# Antibody Fv mutants against a bacterial heavy metal transport/detoxification protein

The target is a bacterial heavy metal transport/detoxification protein.

Target sequence: MARYLLKVPDISCNHCKMRIQKALEEIGEKDFEVKVAEKEVIIDTENIEKVVKKLEEIDYPVEQAIIQ

Starting Fv, numbered sequentially along each chain: VH: QVQLQESGPGLVKPSETLSLTCTVSGGIDFAYQWSWVRQPPGKGLEWIGYILFGVVKIYNPSLKSRLTISVDMSKSQFSLTLSSATAADTAVYYCARFNQINEEEGYDYWGQGTLVTVSS VL: DIVMTQSPLSLPVTPGEPASISCRSSQSVLYSSGYNNLAWYLQKPGQSPQLLIYLASNRASGVPDRFSGSGSGTDFTLKISRVEAEDVGVYYCMQSYDLPYTFGQGTRLEIK

The two are predicted to dock like this:
């Protein structure tokens, strides 16, 4: 389990936020926050590869990350 | 302690694929950006790209159409291929680790570099 | 692309004297958190680059305290308070604020 700050430049609105929240919930993630203005997803997960792949599948690819 | 070492052919014919491997002692932690940087002889540094989390592949747009970076976690290796090589691809190639953990931002470990010459 | 411009490109110095290298970016590299995503590297003759300064002003592990970085936004400076013979090489600034990451053209520090 680690905490990630994911930079997702295609986040632009609350609709983007809702799509991302739904997608993360579908893969079983529970502890996350989507920040629209910052274009970031903050997530605590044991499987970052699955998270990153899911975000790419819904057209919100991660470009950079900070691990906290 | 981490050590990186580049390996691969030093001579590549024009139009063929330049291929390099970086071996990482101490293992590949996928939370780092495992990167390639190159330096033509006598010239400055050019960022090539990286792989992050084993799946996020980010490439310099100038090379993107010819470039692949991949990782093999079981061998603690990541690799670079650059198709359709030309003389402009002649350079010393470095693999490097970009540390972005805990707000430390920089290339903290570099390989020794390997010269690749593209020549007929 | 963010263009990083260094000056001077060649810097002859007398041992024991200070040295100063400038790096200017074509766009701000100041992140909203207050950090500047700007690093300095030294490439000694025949060697790989090595990290000196990260986030504009923090010395990397093992870097002598005679090296210091300063600046914000678009204007950055690397200072060496007393140049030693082992400091000879090419100094590069690099931004990691936006993709693609870009280096300055380098400053060659030489003993005169």
């Amino acid at each position: 389990m680690a905490r990630y700050l994911l930079k997702v430049p295609d986040i632009s609105c609350n609709h983007c936020k809702m799509r991302i929240q739904k997608a993360l919930e579908e893969i079983g993630e529970k502890d996350f926050e989507v920040k629209v203005a910052e274009k970031e997803v903050i997530i605590d997960t044991e499987n970052i590869e699955k998270v990153v792949k899911k975000l790419e599948e819904i057209d919100y690819p991660v470009e950079q990350a900070i691990i906290q | 302690q981490v050590q990186l070492q580049e390996s691969g052919p030093g001579l590549v014919k024009p139009s063929e694929t330049l291929s390099l491997t970086c071996t990482v002692s101490g293992g590949i932690d996928f939370a780092y950006q495992w990167s390639w940087v190159r330096q033509p002889p006598g010239k400055g540094l050019e960022w090539i790209g990286y792989i992050l989390f084993g799946v996020v592949k980010i490439y310099n747009p100038s090379l993107k159409s010819r470039l692949t970076i991949s990782v093999d976690m079981s061998k603690s290796q990541f690799s670079l291929t650059l198709s359709s090589a030309t003389a402009a691809d002649t350079a010393v190639y470095y693999c490097a680790r970009f540390n972005q953990i805990n707000e430390e931002e920089g290339y903290d470990y570099w390989g020794q570099g390997t010269l690749v010459t593209v020549s007929s | 692309d963010i263009v990083m411009t260094q000056s001077p490109l060649s810097l002859p110095v007398t041992p024991g004297e200070p040295a100063s290298i400038s790096c200017r970016s074509s766009q701000s590299v100041l992140y909203s958190s207050g950090y500047n995503n700007l690093a300095w590297y030294l490439q000694k003759p025949g060697q790989s680059p090595q990290l000196l300064i990260y986030l504009a002003s923090n010395r990397a592990s093992g870097v002598p305290d005679r090296f210091s970085g300063s600046g914000s936004g678009t204007d950055f400076t690397l200072k060496i308070s007393r140049v030693e013979a082992e400091d000879v090489g090419v100094y590069y600034c690099m931004q990691s604020y936006d993709l693609p990451y870009t280096f300055g053209q380098g400053t060659r520090l030489e003993i005169k």

All structures here are predicted, and every statement about binding comes from evaluating those computed interfaces rather than from measurement.

## 1. Heavy-chain I58V + light-chain Y31F

Heavy-chain I58 in CDR-H2 rests against target E63, while light-chain Y31 in CDR-L1 lies against target K7. With both replaced, predicted binding is weaker, so the starting Fv remains the parent sequence.

The model cannot place this mutant reliably. Each replacement removes very little, a methyl group in one case and a hydroxyl in the other. One of these groups may matter for fit or polar contact, but the pair does not reveal which.

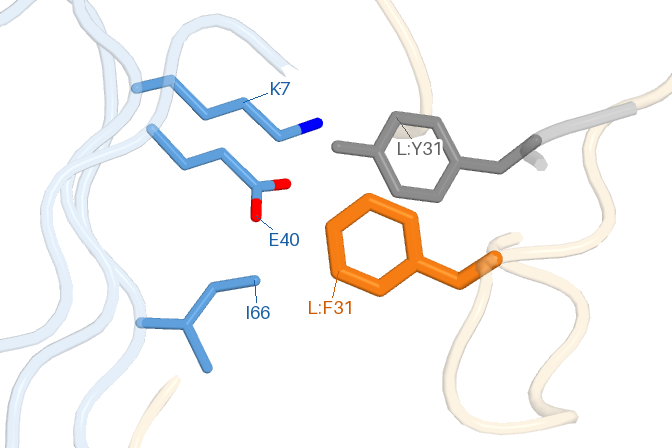
Light-chain Y31F is shown near target K7, E40 and I66, with the old side chain gray, the new one orange and target residues blue. In every panel, a dashed line is a polar contact in that particular model; only those that persist from model to model count as bonds in the text.

## 2. Heavy-chain A31N

The small heavy-chain A31 in CDR-H1 touches target I67. Asparagine here is predicted to boost binding greatly, and this mutant becomes the parent sequence.

N31 keeps the I67 contact. Elsewhere, heavy-chain V55 loses touch with target V52, and heavy-chain Q100 loses its hydrogen bond to the backbone of target A65. An amide offers more reach and polarity than a methyl group, but this mutant's contacts do not explain so large a gain.

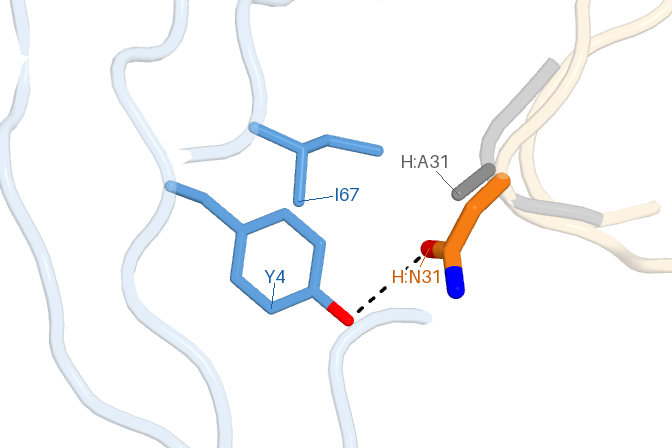
Heavy-chain A31N is shown beside target Y4 and I67.

## 3. Light-chain Y31D

In the current parent sequence, light-chain Y31 both leans on target K7 and hydrogen-bonds to it. The aspartate mutant is far less likely to bind, by the model, and is set aside.

No dependable binding geometry emerges. An acid beside a lysine might look attractive, but aspartate is much shorter than tyrosine and has no ring to lay along the lysine's hydrocarbon stem. Nearby target E40 may also repel it.

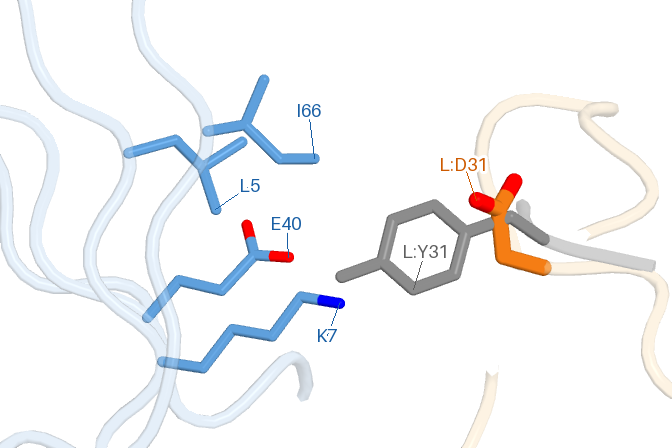
Light-chain Y31D is overlaid on the parent's pose, near target L5, K7, E40 and I66.

## 4. Heavy-chain V56F

Heavy-chain V56 in CDR-H2 sits against target V52 and E63. Replacing it with phenylalanine is predicted to destabilize the complex severely, so valine stays.

The model finds no convincing arrangement for the two proteins. Since both side chains are hydrophobic, size and shape are the likely problem: a space that suits compact valine may have no room for a ring.

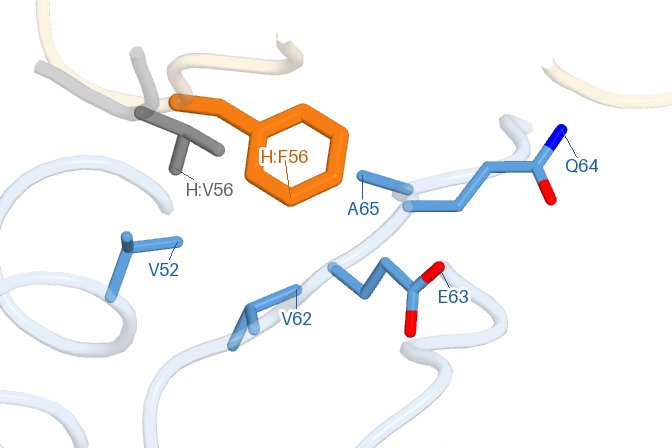
Heavy-chain V56F is shown with target V52, V62, E63, Q64 and A65.

## 5. Heavy-chain F30I + light-chain N37F

Heavy-chain F30 in CDR-H1 only grazes target E49, and light-chain N37 in CDR-L1 has no consistent partner on the target. Predicted binding is much stronger with the two replacements, and both enter the parent sequence.

Light-chain F37 now meets target I66, while heavy-chain I30 just brushes target I48. Heavy-chain N31 gains contact with target Y4, and light-chain Y31 gives up its hydrogen bond to target K7. Covering a hydrophobic strand residue with an aromatic ring is a plausible benefit, though neither replacement can be credited alone.

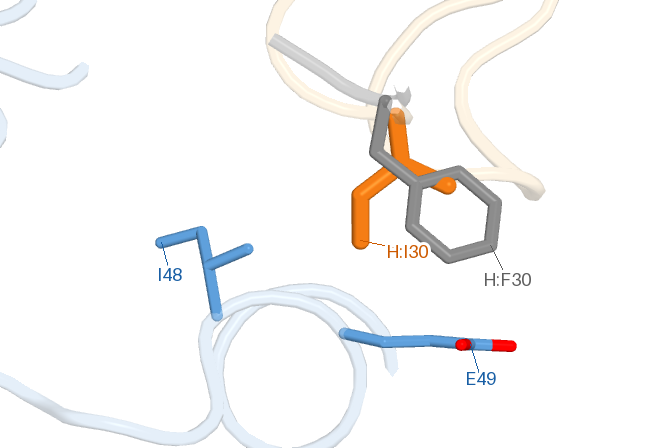
Heavy-chain F30I is shown near target I48 and E49.

## 6. Light-chain L99F

Light-chain L99 in CDR-L3 lies against target E63 and Q64. Phenylalanine is predicted to diminish binding sharply and is not kept.

The ring reaches the same two residues. Heavy-chain L52 gains contact with target Q64 and heavy-chain Q100 bonds to the backbone of target A65, but light-chain F37 comes away from target I66. The extra bulk may shift the Fv, sacrificing a hydrophobic contact worth more than those gained.

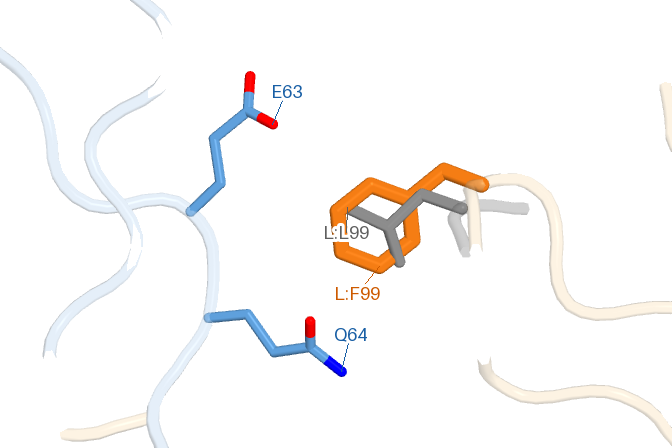
Light-chain L99F is shown beside target E63 and Q64.

## 7. Heavy-chain I58Y + light-chain Y101A

Heavy-chain I58 contacts target E63, and light-chain Y101 in CDR-L3 lightly touches target Q64. By the model, this double mutant is much less likely to bind, and the parent sequence stands.

Heavy-chain Y58 still meets E63, whereas light-chain A101 makes no lasting target contact. That small difference hardly explains the drop. Removing the light-chain ring could leave a gap between the antibody's loops, or the new heavy-chain ring could crowd its neighbors.

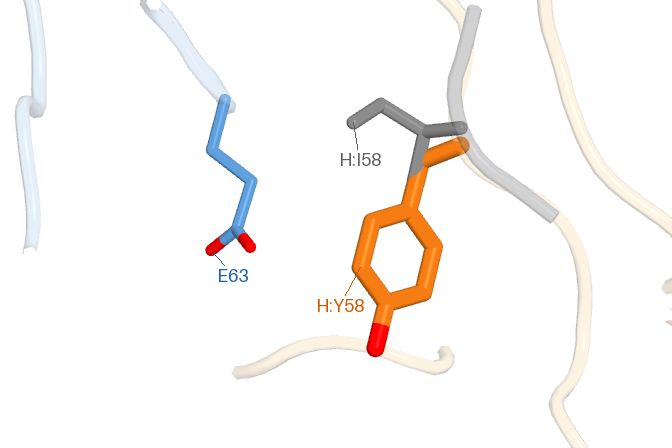
Heavy-chain I58Y is shown next to target E63.

## 8. Light-chain Y97E

Light-chain Y97 in CDR-L3 makes only glancing contact with target K7 and Q64. With glutamate there, predicted binding is far weaker, so tyrosine is retained.

The mutant has no trustworthy modelled position on the target. The ring may support the surrounding loops, or a charge may be costly in a partly enclosed site. Sparse target contact does not make a residue free to change.

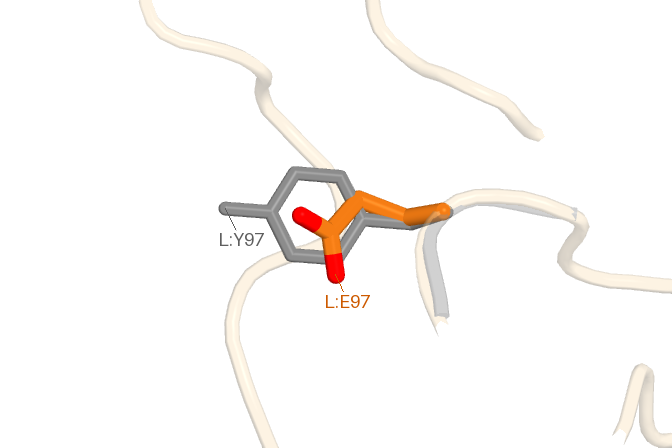
Light-chain Y97E is overlaid on the parent's pose, with no target residue close enough to draw.

## 9. Heavy-chain E105Q

Heavy-chain E105 in CDR-H3 has no persistent contact with the target. Its replacement by glutamine is predicted to stabilize the complex and is carried forward.

Q105 has no steady partner on the target either, so contacts do not account for the gain. The replacement removes a negative charge while preserving shape, which might ease repulsion from the target's glutamates or help the loop settle.

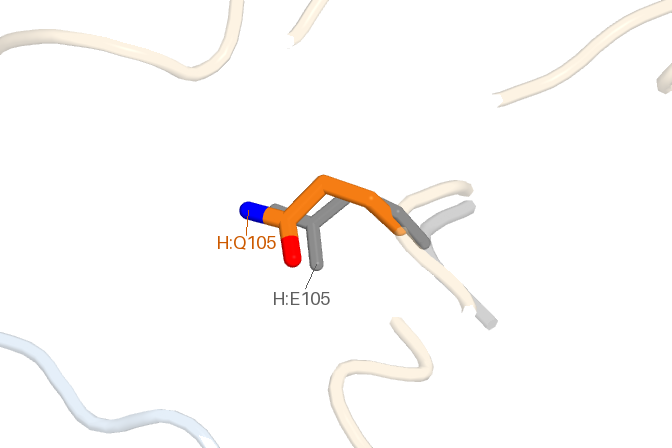
Heavy-chain E105Q is shown with no target residue near enough to draw.

## 10. Heavy-chain F53I

Heavy-chain F53 in CDR-H2 nestles among target Y4, L6, A65 and I67 on the strands and I48 and V52 on a helix. Isoleucine is predicted to diminish binding drastically, and the parent sequence is unchanged.

The model no longer settles on a binding mode. Isoleucine is hydrophobic too, but it is shorter and branched, and probably cannot fill this pocket between helix and sheet as the flat ring does.

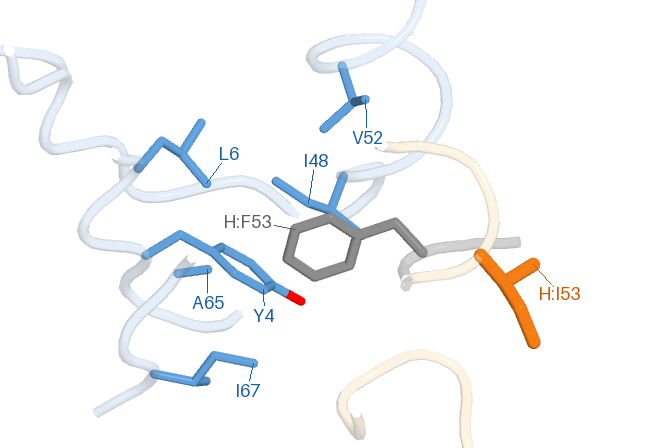
Heavy-chain F53I is overlaid on the parent's pose among target Y4, L6, I48, V52, A65 and I67.

## 11. Heavy-chain V55Y

Heavy-chain V55 in CDR-H2 rests on E49 and K53 of the target helix. The tyrosine mutant is less likely to bind, by the model, and is dropped.

Y55 keeps K53 and reaches target E56, forming a hydrogen bond. Heavy-chain I30 and N102 pick up target E49 and I66, respectively, but heavy-chain F53 and I101 both lose target I67. The new polar bond probably does not repay that lost hydrophobic packing.

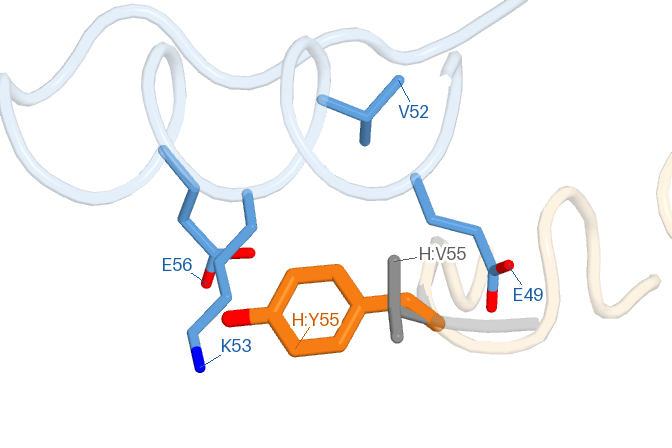
Heavy-chain V55Y is shown with target E49, V52, K53 and E56.

## 12. Light-chain Y31H + F37Y

Light-chain Y31 now touches target K7 and I66 and hydrogen-bonds to target E40, while light-chain F37 also covers I66. Together the replacements are predicted to destabilize the complex, and neither is kept.

Both new rings contact I66, but H31 engages neither K7 nor E40, and heavy-chain F53 loses target I67. Histidine may be too short to span tyrosine's partners, although the added hydroxyl on Y37 could also contribute.

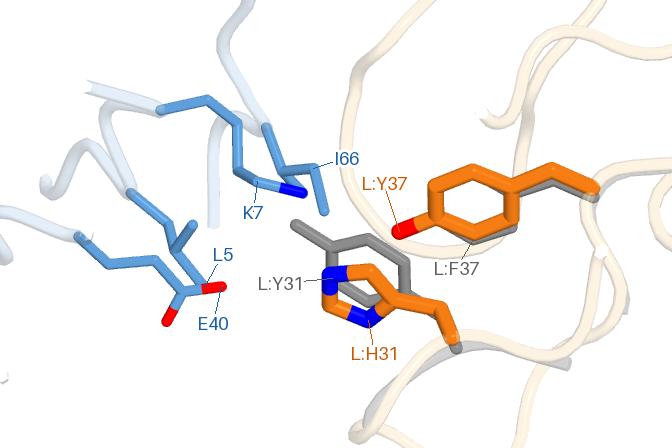
Light-chain Y31H + F37Y is shown with target L5, K7, E40 and I66.

## 13. Heavy-chain I30L + light-chain Y31A

Heavy-chain I30 skims target I48, and light-chain Y31 engages target K7, E40 and I66. Predicted binding is weaker for this mutant, leaving the parent sequence in place.

Neither new residue holds a target contact. Losing the tyrosine's ring and hydroxyl seems the likelier cost, but the pairing leaves leucine's share unknown.

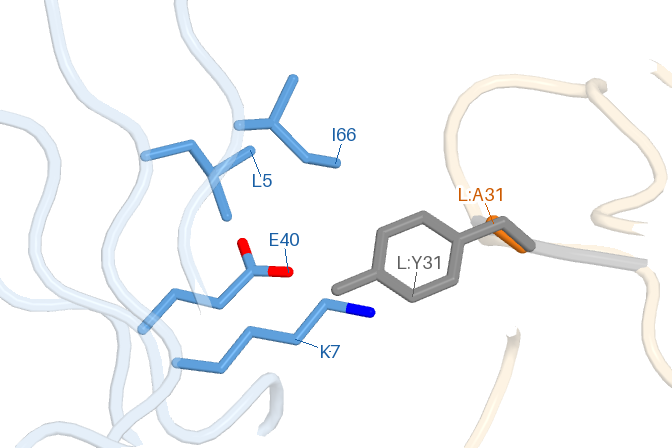
Light-chain Y31A is shown near target L5, K7, E40 and I66.

## 14. Heavy-chain N31Y + Y50Q

Heavy-chain N31 hydrogen-bonds to target Y4 and sits against both Y4 and I67. Heavy-chain Y50 in CDR-H2 bonds to the backbone of target E63. Replacing both is predicted to diminish binding, so the mutant is set aside.

Both hydrogen bonds disappear: heavy-chain Y31 keeps only I67, and Q50 scarcely reaches E63. Heavy-chain F53 also loses target L6 and I67. In exchange, heavy-chain L52 meets target Q64, light-chain Y31 meets target L5, and the light-chain S96 backbone bonds to Q64. These gains apparently cannot offset the missing bonds and looser pocket, whichever replacement is responsible.

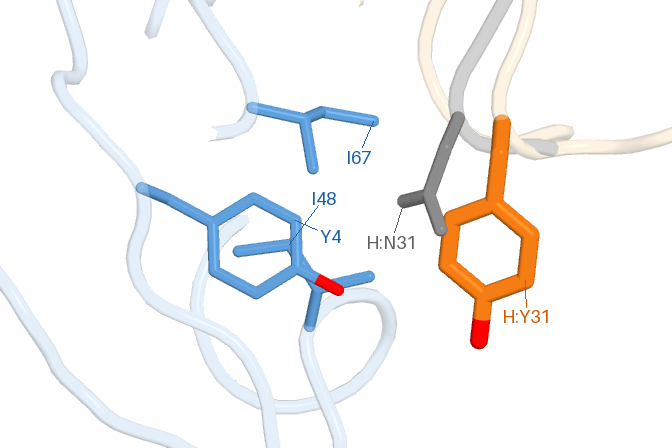
Heavy-chain N31Y is shown with target Y4, I48 and I67.

## 15. Heavy-chain Q100P

Heavy-chain Q100 in CDR-H3 forms a backbone-to-backbone hydrogen bond with target I67. With proline, the Fv is less likely to bind, by the model, so glutamine stays.

P100 preserves that bond and presses against I67. Heavy-chain V56 and N102 gain target V62 and I66, respectively, while heavy-chain F53 loses I67 and V55 loses target E49. Proline's restricted backbone may reshape CDR-H3 enough to disturb how CDR-H2 sits.

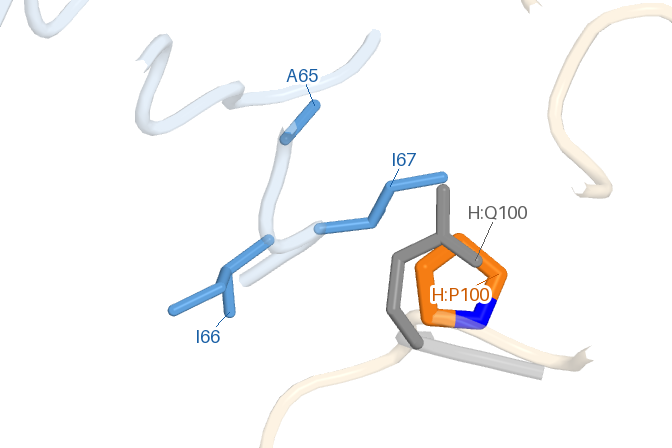
Heavy-chain Q100P is shown beside target A65, I66 and I67.

## What the predictions favor

The best design is mutant 9, carrying heavy-chain F30I + A31N + E105Q and light-chain N37F. Its interface is modelled with confidence, and its predicted binding is far stronger than that of the starting Fv.

Final sequence: VH: QVQLQESGPGLVKPSETLSLTCTVSGGIDINYQWSWVRQPPGKGLEWIGYILFGVVKIYNPSLKSRLTISVDMSKSQFSLTLSSATAADTAVYYCARFNQINEEQGYDYWGQGTLVTVSS VL: DIVMTQSPLSLPVTPGEPASISCRSSQSVLYSSGYNFLAWYLQKPGQSPQLLIYLASNRASGVPDRFSGSGSGTDFTLKISRVEAEDVGVYYCMQSYDLPYTFGQGTRLEIK

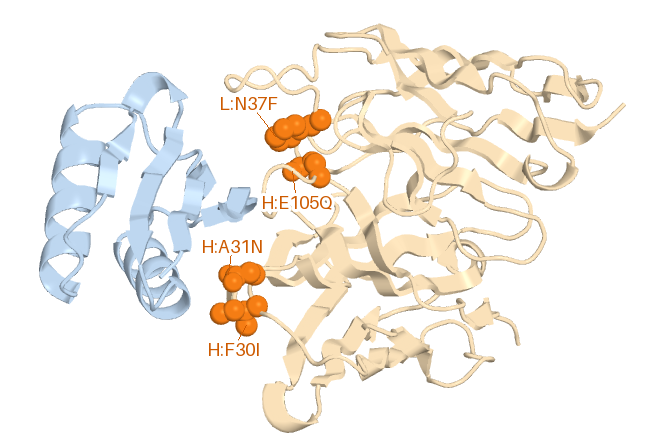
The final complex is shown with the target pale blue, the Fv pale orange and the side chains that differ from the start as orange spheres.

On the heavy chain, the predictions favor an aromatic F53 in the target's hydrophobic pocket, with compact valines at 55 and 56. Around target I67, they favor an N31 amide that also bonds to target Y4, a hydrophobic I101, and backbone hydrogen bonds from Q100 and N102. Y50 and I58 hold target E63, and neutral glutamine is preferred to glutamate at 105.

On the light chain, the favored arrangement has Y31 spanning target K7, E40 and I66, with F37 also covering I66. L99 fits against target E63 and Q64, Y101 bonds to Q64, and Y97 is worth keeping despite its sparse contacts.

The predictions argue against acids at light-chain 31 and 97, bulky rings at heavy-chain 55 and 56 or light-chain 99, and removing the ring at heavy-chain 53. They also disfavor mutants that add contacts while drawing heavy-chain F53 away from target I67 or light-chain F37 away from target I66.